# Tuning a helical minibinder against bacterial guanylate kinase

A leucine on one of the target's helices was the landmark of this site, a hydrophobic knob on which the binder's first and second helices converged. The target was bacterial guanylate kinase, the enzyme that phosphorylates GMP to GDP. Every structure and binding effect described here was computed, and none was measured.

Target sequence: MGKSGKLVVISGPSGAGKSTIVAEVLRRTGAAFSVSATTRKPRPGEQDGREYRFVDRAAFERMIDAGELLEWAEVFGQYYGTPAGPVREALAAGRTVVLDIDVQGGLQVHRAMPDATFVLIVPPSAETLSGRLRGRGTESPESIARRLAQARKEIETAQESGVYNDTIINDDLETAIRNVVRIVNRE

Starting binder sequence: SRERERREARRRAGALLEAAFGYAAYVATLKLKQARTREEREALLRKLRRQLEELAELMREHEVDDPELLERMEAFFARFEERVRRARR

Backbone model:
């Protein structure tokens, strides 16, 4: 019978360049992107099924109870999650699917689909510290320190889980994109 | 008030520099695990040296007096250098 498609989960902390990498990977590989479900209201110009699948809280909770989500989280009072149906349909059709989710979401996906490929994008070392210490930019040194510590903890969680077997350190954006494309196309 | 502001600025810089060291050290360790050749490991060692020298310079520039942080940076570098030297290929 025909080969099933491949699920690729891409995670990484803020500042890793993940959004740019994912966009380029989708363009170069033709992989499907999963539209997340959310309980937040659409913003002007957003359309249901395009940016998100917009559902109310009761509907989202029914999706949780019915096991219809590969992963979900509550973020600032709103639910976000990955509907399982569209992902499974794309995989059954032989397509590669890319998820752009945080590490905790990736751990949930691994429990549901342990054969997926899990890629962690790691930001480079903090090259711009001198500008931040000299007062350039809008973010305080304390806020930057907290972000660095949080990024380290997220990376540690991913590494210690044993789930993220492909780790890409984004020292050079084009190199990082090529490495992820290679992983996506790997048999 | 100016003295308080300078002390607060030094405290903020110190916190950032300590977090930056912790992150840089962690990333260097990850890269070392991925390195496949002596050339790659030696390039990592040179990069780490430059990063730690920059952090030490920023500590001086911003008047961060933290000898314990400097000792941790030096100890980390020494251990990293030893791991690079001991690697077979």
């Amino acid at each position: 019978m025909g080969k099933s498609g491949k699920l690729v989960v891409i995670s990484g902390p803020s500042g890793a360049g993940k959004s740019t990498i994912v966009a380029e990977v989708l363009r170069r590989t033709g992989a499907a992107f999963s539209v997340s479900a959310t309980t937040r209201k659409p913003r002007p110009g957003e359309q249901d099924g395009r940016e998100y699948r917009f559902v109310d809280r009761a509907a989202f909770e029914r999706m949780i109870d019915a096991g219809e989500l590969l992963e979900w989280a509550e973020v600032f009072g709103q639910y976000y999650g990955t509907p399982a149906g569209p992902v499974r349909e794309a995989l059954a059709a032989g397509r590669t699917v890319v998820l752009d989710i945080d590490v905790q979401g990736g751990l949930q996906v691994h429990r549901a689909m342990p054969d997926a490929t899990f890629v962690l994008i790691v930001p480079p070392s903090a090259e711009t510290l001198s500008g931040r210490l000299r007062g350039r930019g809008t973010e305080s040194p304390e806020s930057i320190a907290r972000r660095l510590a949080q990024a380290r903890k997220e990376i540690e969680t991913a590494q210690e889980s044993g789930v993220y077997n492909d780790t890409i350190i984004n020292d050079d954006l084009e190199t990082a994109i090529r490495n992820v494309v290679r992983i996506v196309n790997r048999e | 008030s100016r003295e308080r502001e300078r002390r607060e600025a030094r405290r903020r810089a110190g916190a950032l520099l300590e977090a930056a060291f912790g992150y840089a050290a962690y990333v260097a360790t990850l890269k070392l695990k991925q390195a496949r050749t002596r050339e790659e490991r030696e390039a990592l060692l040179r990069k780490l040296r430059r990063q730690l020298e920059e952090l030490a310079e920023l500590m001086r520039e911003h008047e961060v007096d933290d000898p314990e942080l400097l000792e941790r940076m030096e100890a980390f570098f020494a251990r990293f250098e030893e791991r690079v030297r001991r690697a077979r290929r």

The binder had 89 residues, so every higher residue number below belongs to the target. The landmark, Leu133, was surrounded by binder Leu16, Leu17, Leu58 and His62. From there the binder's first helix ran past target Leu148, Arg152 and Ile155 to the strand residues Val122, Thr167 and Ile169, close to Asp171 in a loop. Each variant was made from the best design so far, the parent sequence, and judged against it.

## 1. K47Y

K47Y gave a poorer predicted binder and was dropped. Lys47, on the binder's second helix, had formed a salt bridge with target Asp171, whereas the tyrosine hydrogen-bonded to Ser125 and Glu127. The charge pair was probably worth more than these bonds, even with new polar contacts from binder Glu54 and His62.

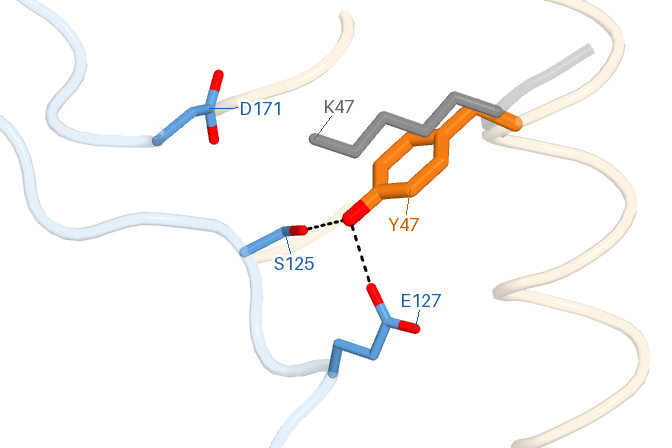
K47Y beside target Ser125, Glu127 and Asp171, with the old side chain in gray, the new one in orange and target residues in blue. Only one of the repeated predictions is pictured each time, with dashes for its possible hydrogen bonds; the text counts only contacts that most of the models share.

## 2. R11A and Y26W

With R11A and Y26W, predicted affinity fell sharply. Binder Arg11 had paired with target Glu142, and Tyr26 had lain against Arg152, Ile155 and Glu156. The variant could not be placed reliably on the target, leaving both the lost charge and the larger ring as suspects.

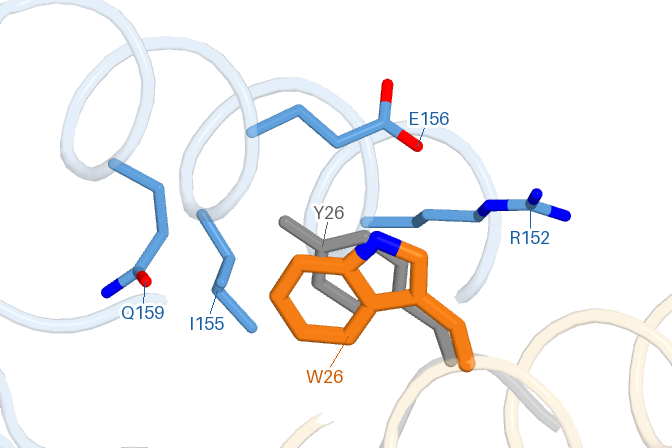
Y26W with target Arg152, Ile155, Glu156 and Gln159.

## 3. L17F and H62N

The modelled interface deteriorated with L17F and H62N. Both original side chains had rested on target Leu133. Phe17 still did, but Asn62 only grazed it. Thinner cover over that leucine could explain the loss, although neither substitution was tried alone.

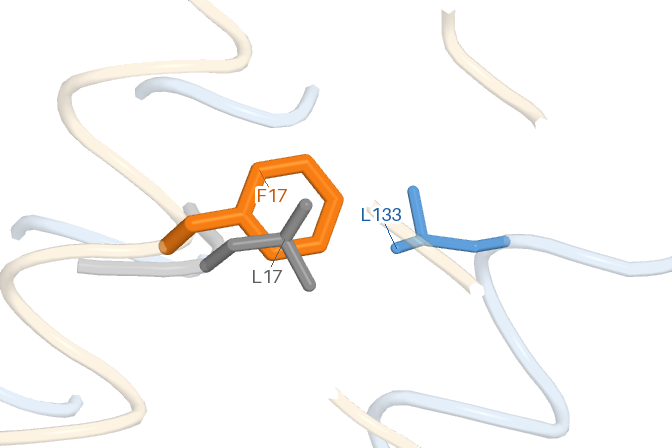
L17F beside target Leu133.

## 4. R12W, A13R and L16F

Combining R12W, A13R and L16F produced a much poorer predicted binder. Trp12 replaced the salt bridge to target Glu142 with a hydrogen bond, neither Trp12 nor Phe16 kept the contact with Pro141, and Arg13 found no stable partner. Farther along, binder Tyr23 and Tyr26 lost Arg152, and Leu30 lost Gln159, suggesting that added bulk at one end had shifted the whole helix.

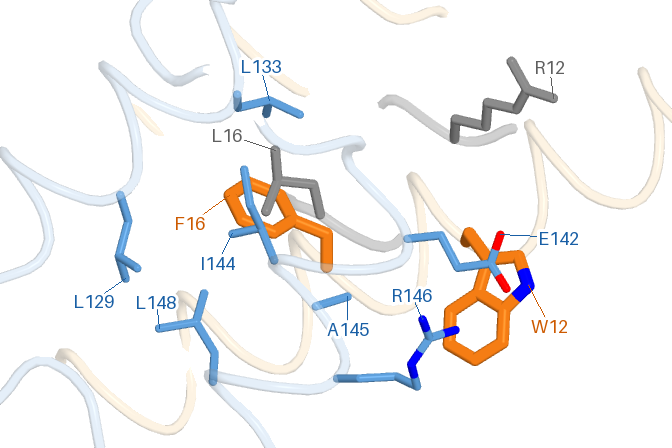
L16F and R12W among target Leu129, Leu133, Glu142 and Ile144.

## 5. R12K and K31I

R12K with K31I was expected to hurt binding. Lys12 preserved the salt bridge to target Glu142 but gave up Pro141, while Ile31 stayed against Ile169 but had no charge to offer Asp171. Binder Ala19 also lost Leu148. As with K47Y, a missing partner for Asp171 was a plausible cause, though here it was not isolated.

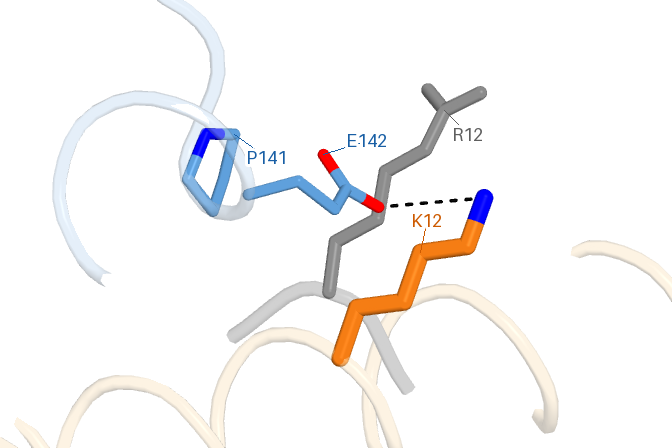
R12K with target Pro141 and Glu142.

## 6. L16N and Q34V

Predicted affinity dropped steeply with L16N and Q34V, and no dependable binding arrangement emerged. Binder Leu16 had filled a hydrophobic patch formed by target Leu129, Leu133, Pro141 and Ile144, where a polar amide would probably be costly to bury. Valine, for its part, could not reproduce the side-chain hydrogen bond from Gln34 to the backbone of Thr167.

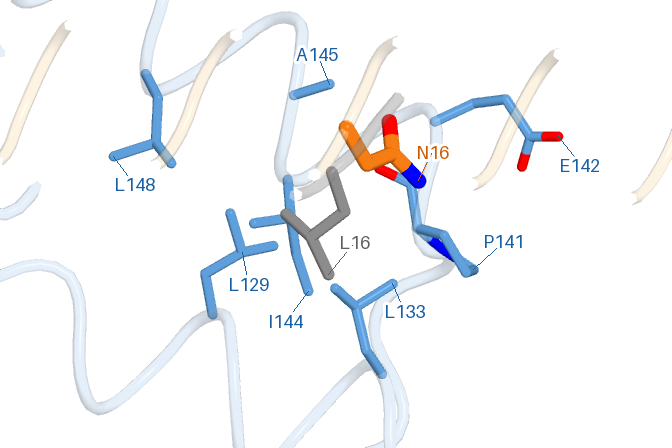
L16N among target Leu129, Leu133, Pro141 and Ile144.

## 7. A24G, L30Y and H62W

A24G, L30Y and H62W together made the modelled interface deteriorate badly. In the parent sequence, Ala24 had brushed target Ser125, Leu30 had sat against Val122 and Gln159, and His62 had covered Leu133. The new complex was too uncertain to interpret. Glycine may have loosened the helix, or either large ring may have lacked room.

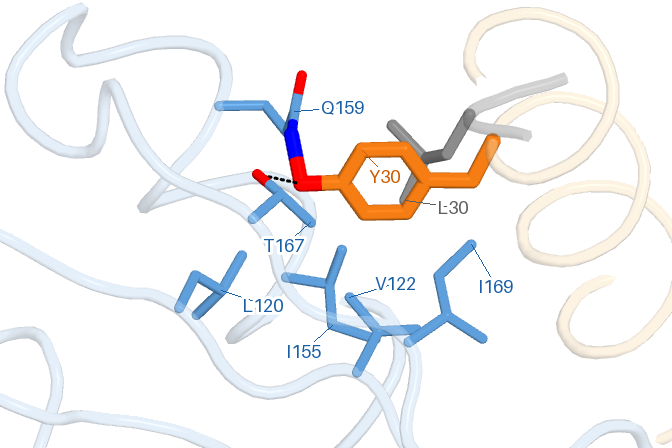
L30Y with target Val122, Ile155, Gln159, Thr167 and Ile169.

## 8. R11N, A13T and Q34Y

The variant carrying R11N, A13T and Q34Y was a poorer predicted binder. Neither Asn11 nor Thr13 held a lasting contact, so the bridge from position 11 to target Glu142 was gone. Tyr34 leaned on Thr167 and hydrogen-bonded to it, but binder Leu17, Ala19 and Tyr23 lost their packing against Leu133, Leu148 and Pro123, respectively. These scattered losses apparently outweighed the local gain.

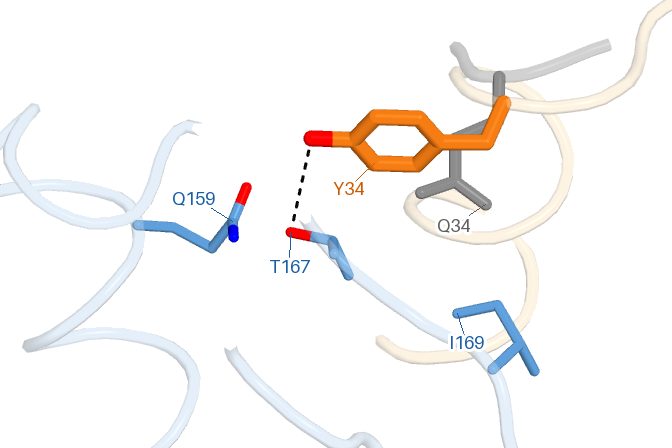
Q34Y near target Gln159, Thr167 and Ile169.

## 9. R11V, Y26Q and Q34H

R11V, Y26Q and Q34H lowered predicted affinity, leaving the starting design as the parent sequence. Val11 could not pair with target Glu142. Gln26 kept Arg152 and Ile155 and bonded to the Arg152 backbone, but lost Glu156, while His34 met Thr167 without the former hydrogen bond. Any of these losses could have contributed.

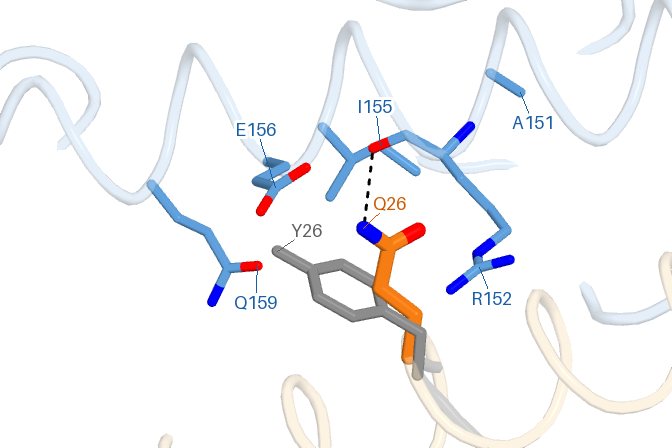
Y26Q beside target Arg152, Ile155 and Glu156.

## 10. G22E, K33R and K47R

G22E, K33R and K47R raised predicted affinity, and this variant became the parent sequence. Arg47 kept the salt bridge to target Asp171 and added one to Glu127, as a broad guanidinium group can. Glu22 and Arg33 made only glancing contact with Arg152 and Gln159, respectively, and binder Arg12 lost its bridge to Glu142. Arg47 offered the most visible explanation, but the credit belonged to the set.

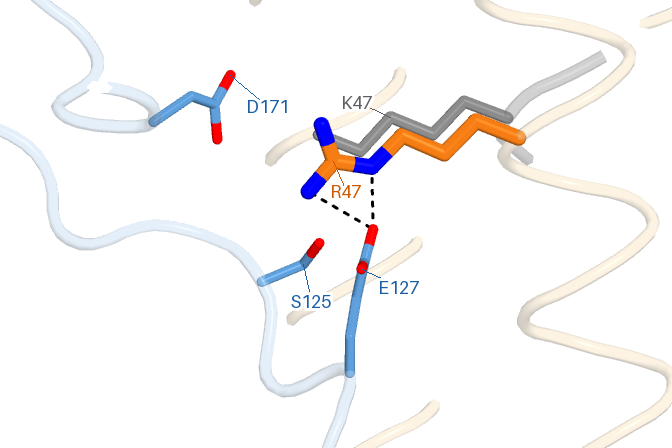
K47R with target Ser125, Glu127 and Asp171.

## 11. V27N

On its own, V27N was expected to hurt binding severely. Binder Val27 had only light contact with target Val122, Pro123, Ser125 and Ile169, yet with asparagine there the binder had no reliable placement. The valine probably occupied a largely nonpolar space where an amide would shed water without finding hydrogen-bond partners.

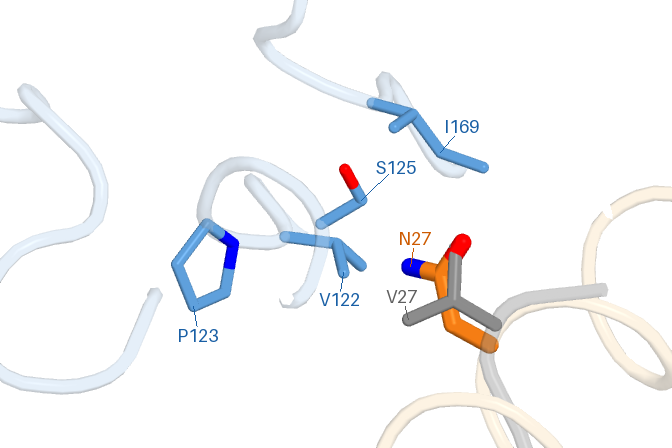
V27N among target Val122, Pro123, Ser125 and Ile169.

## 12. Y23L

Y23L left predicted affinity essentially unchanged and was not kept. Leu23 retained target Leu148 and Arg152 but lost the tyrosine's hydrogen bond to the Pro123 backbone, along with its packing against Pro123, Ser125 and Ile155. Binder Val27 settled onto Val122, perhaps compensating. The tyrosine was more replaceable than its contacts had suggested.

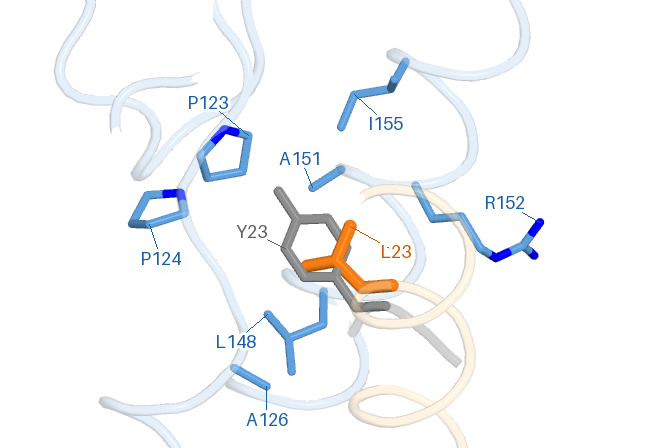
Y23L with target Pro123, Leu148, Arg152 and Ile155.

## 13. Q51N

Q51N gave a far poorer predicted binder. Gln51, on the binder's second helix, had hydrogen-bonded to target Ser125, and asparagine, one methylene shorter, scarcely reached it. Binder Ala19 and Tyr23 also lost Leu148 and Pro123, respectively, although Arg12 and Glu54 gained polar contacts. The glutamine's length may have helped seat the binder against this loop.

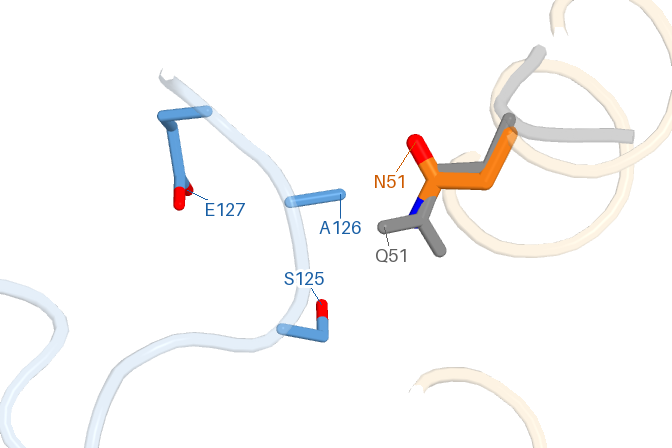
Q51N beside target Ser125, Ala126 and Glu127.

## 14. K31R

The modelled interface improved with K31R, which was carried forward. Like the lysine, Arg31 lay across target Ile169 and paired with Asp171. The new contacts appeared elsewhere, with binder Glu22 against Arg152 and Tyr23 against Ala151. Arginine may have made the same bridge in a geometry that let the helix sit more snugly.

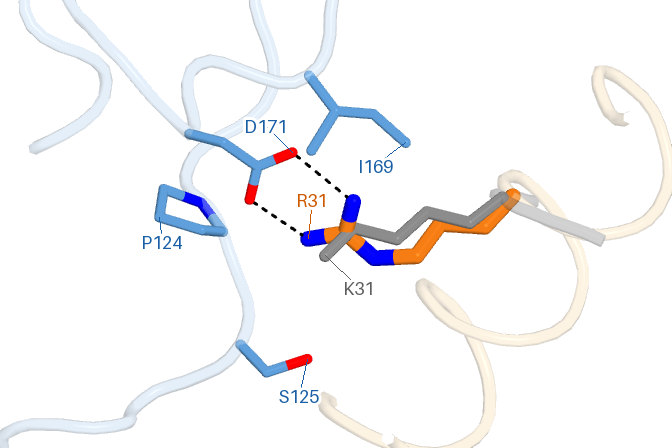
K31R with target Pro124, Ser125, Ile169 and Asp171.

## 15. A15I and Y26L

A15I and Y26L yielded a better predicted binder, and both entered the parent sequence. Leu26 covered target Arg152, Ile155 and Glu156 as the tyrosine had, so an aromatic ring seemed unnecessary there. Ile15 skimmed Glu142 as well as Ala145, while binder Leu16 lost contact with Ala145. These small changes did not explain the gain.

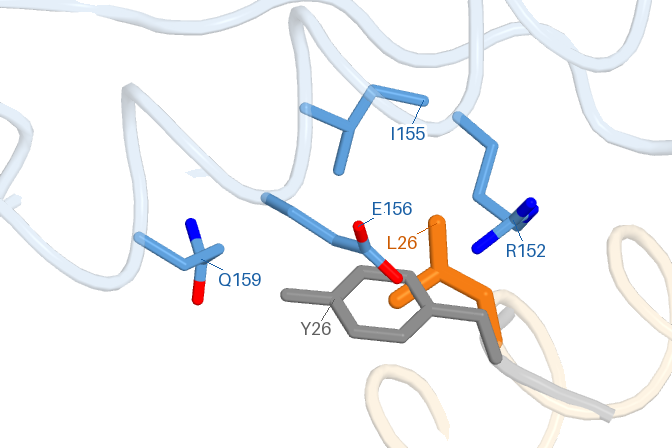
Y26L against target Arg152, Ile155, Glu156 and Gln159.

## 16. A13Y, R31W and R47Y

Predicted affinity fell with A13Y, R31W and R47Y, so none was retained. Tyr13 bonded to the backbone of target Leu133 and nestled against Leu133, Arg134 and Pro141. Trp31 spread over Pro124, Ile169 and Asp171, and Tyr47 bonded to the Pro124 backbone. However, the salt bridges to Asp171 vanished, binder Leu16 and Ala20 lost Leu129, and Leu17 lost Leu133. The added aromatic surface seemingly could not repay those losses.

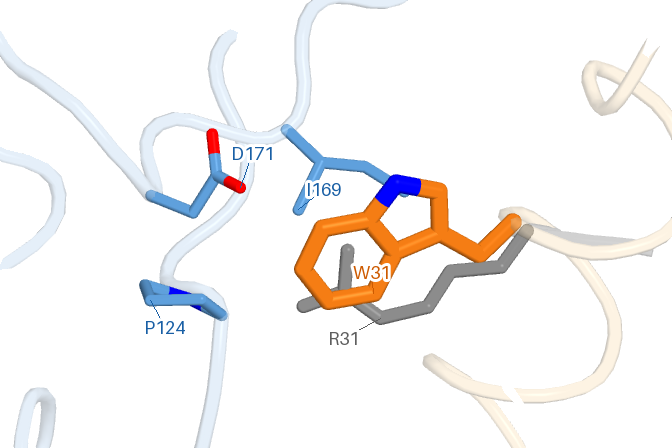
R31W near target Pro124, Ile169 and Asp171.

## 17. E8Q and A13R

With E8Q and A13R, predicted affinity held about level, and the parent sequence stood. Gln8 removed a negative charge near target Glu142 but made no lasting contact. Arg13 rested on Leu133, which the alanine had only brushed, and binder His62 gained Arg134. These apparently favorable changes brought no clear net benefit.

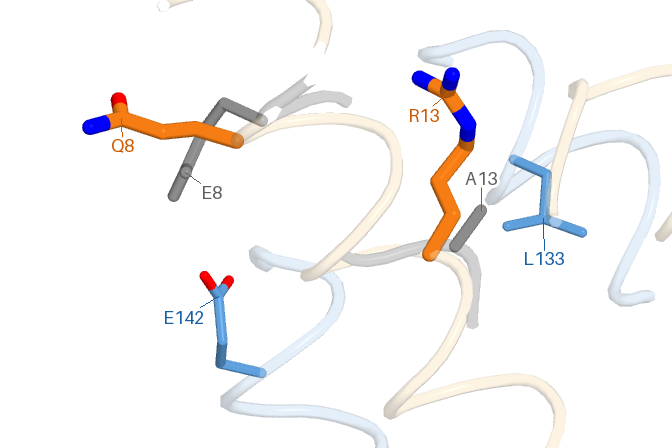
A13R and E8Q with target Leu133 and Glu142.

## The resulting design

The best design was variant 15, which carried A15I, G22E, Y26L, K31R, K33R and K47R. It was a far better predicted binder than the start, with a confidently modelled interface. In that model, binder Glu22 formed a salt bridge with target Arg152 and Arg33 hydrogen-bonded to Gln159. Arg12 again paired with Glu142, while Arg47 bridged only to Asp171.

Final binder sequence: SRERERREARRRAGILLEAAFEYAALVATLRLRQARTREEREALLRRLRRQLEELAELMREHEVDDPELLERMEAFFARFEERVRRARR

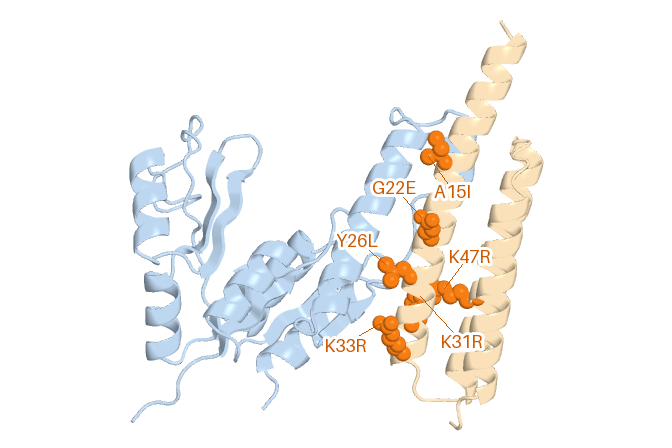
The whole final complex, with the target in pale blue, the binder in pale orange and side chains that differ from the start as orange spheres.

## What the predictions favored

The predictions favored positive side chains at binder positions 31 and 47, facing target Asp171. Arginine beat lysine at 31 as a lone substitution, and at 47 as part of a set. Every variant that removed either charge fared worse, even when aromatic rings supplied new contacts.

Along the hydrophobic stretch, the favored pattern was Leu16, Leu17, Leu58 and His62 around target Leu133, with Val27 and Leu30 toward the strands. Leucine served at binder position 26 and roughly matched tyrosine at 23. Among polar residues, Gln51 appeared to need its full length, although its bond to target Ser125 was not evident in the final model. Arg11 and Arg12 near Glu142, and Gln34 near Thr167, also looked worth keeping, on the evidence of combined substitutions only.

The clearest things to avoid were asparagine in place of Val27 or Gln51, each a large predicted loss by itself. More tentatively, the predictions argued against a polar residue at 16 and against bigger rings at 12, 16, 26, 30 or 62. They favored compact hydrophobic side chains along the first helix, flanked by long charged ones that could reach the target's carboxylates.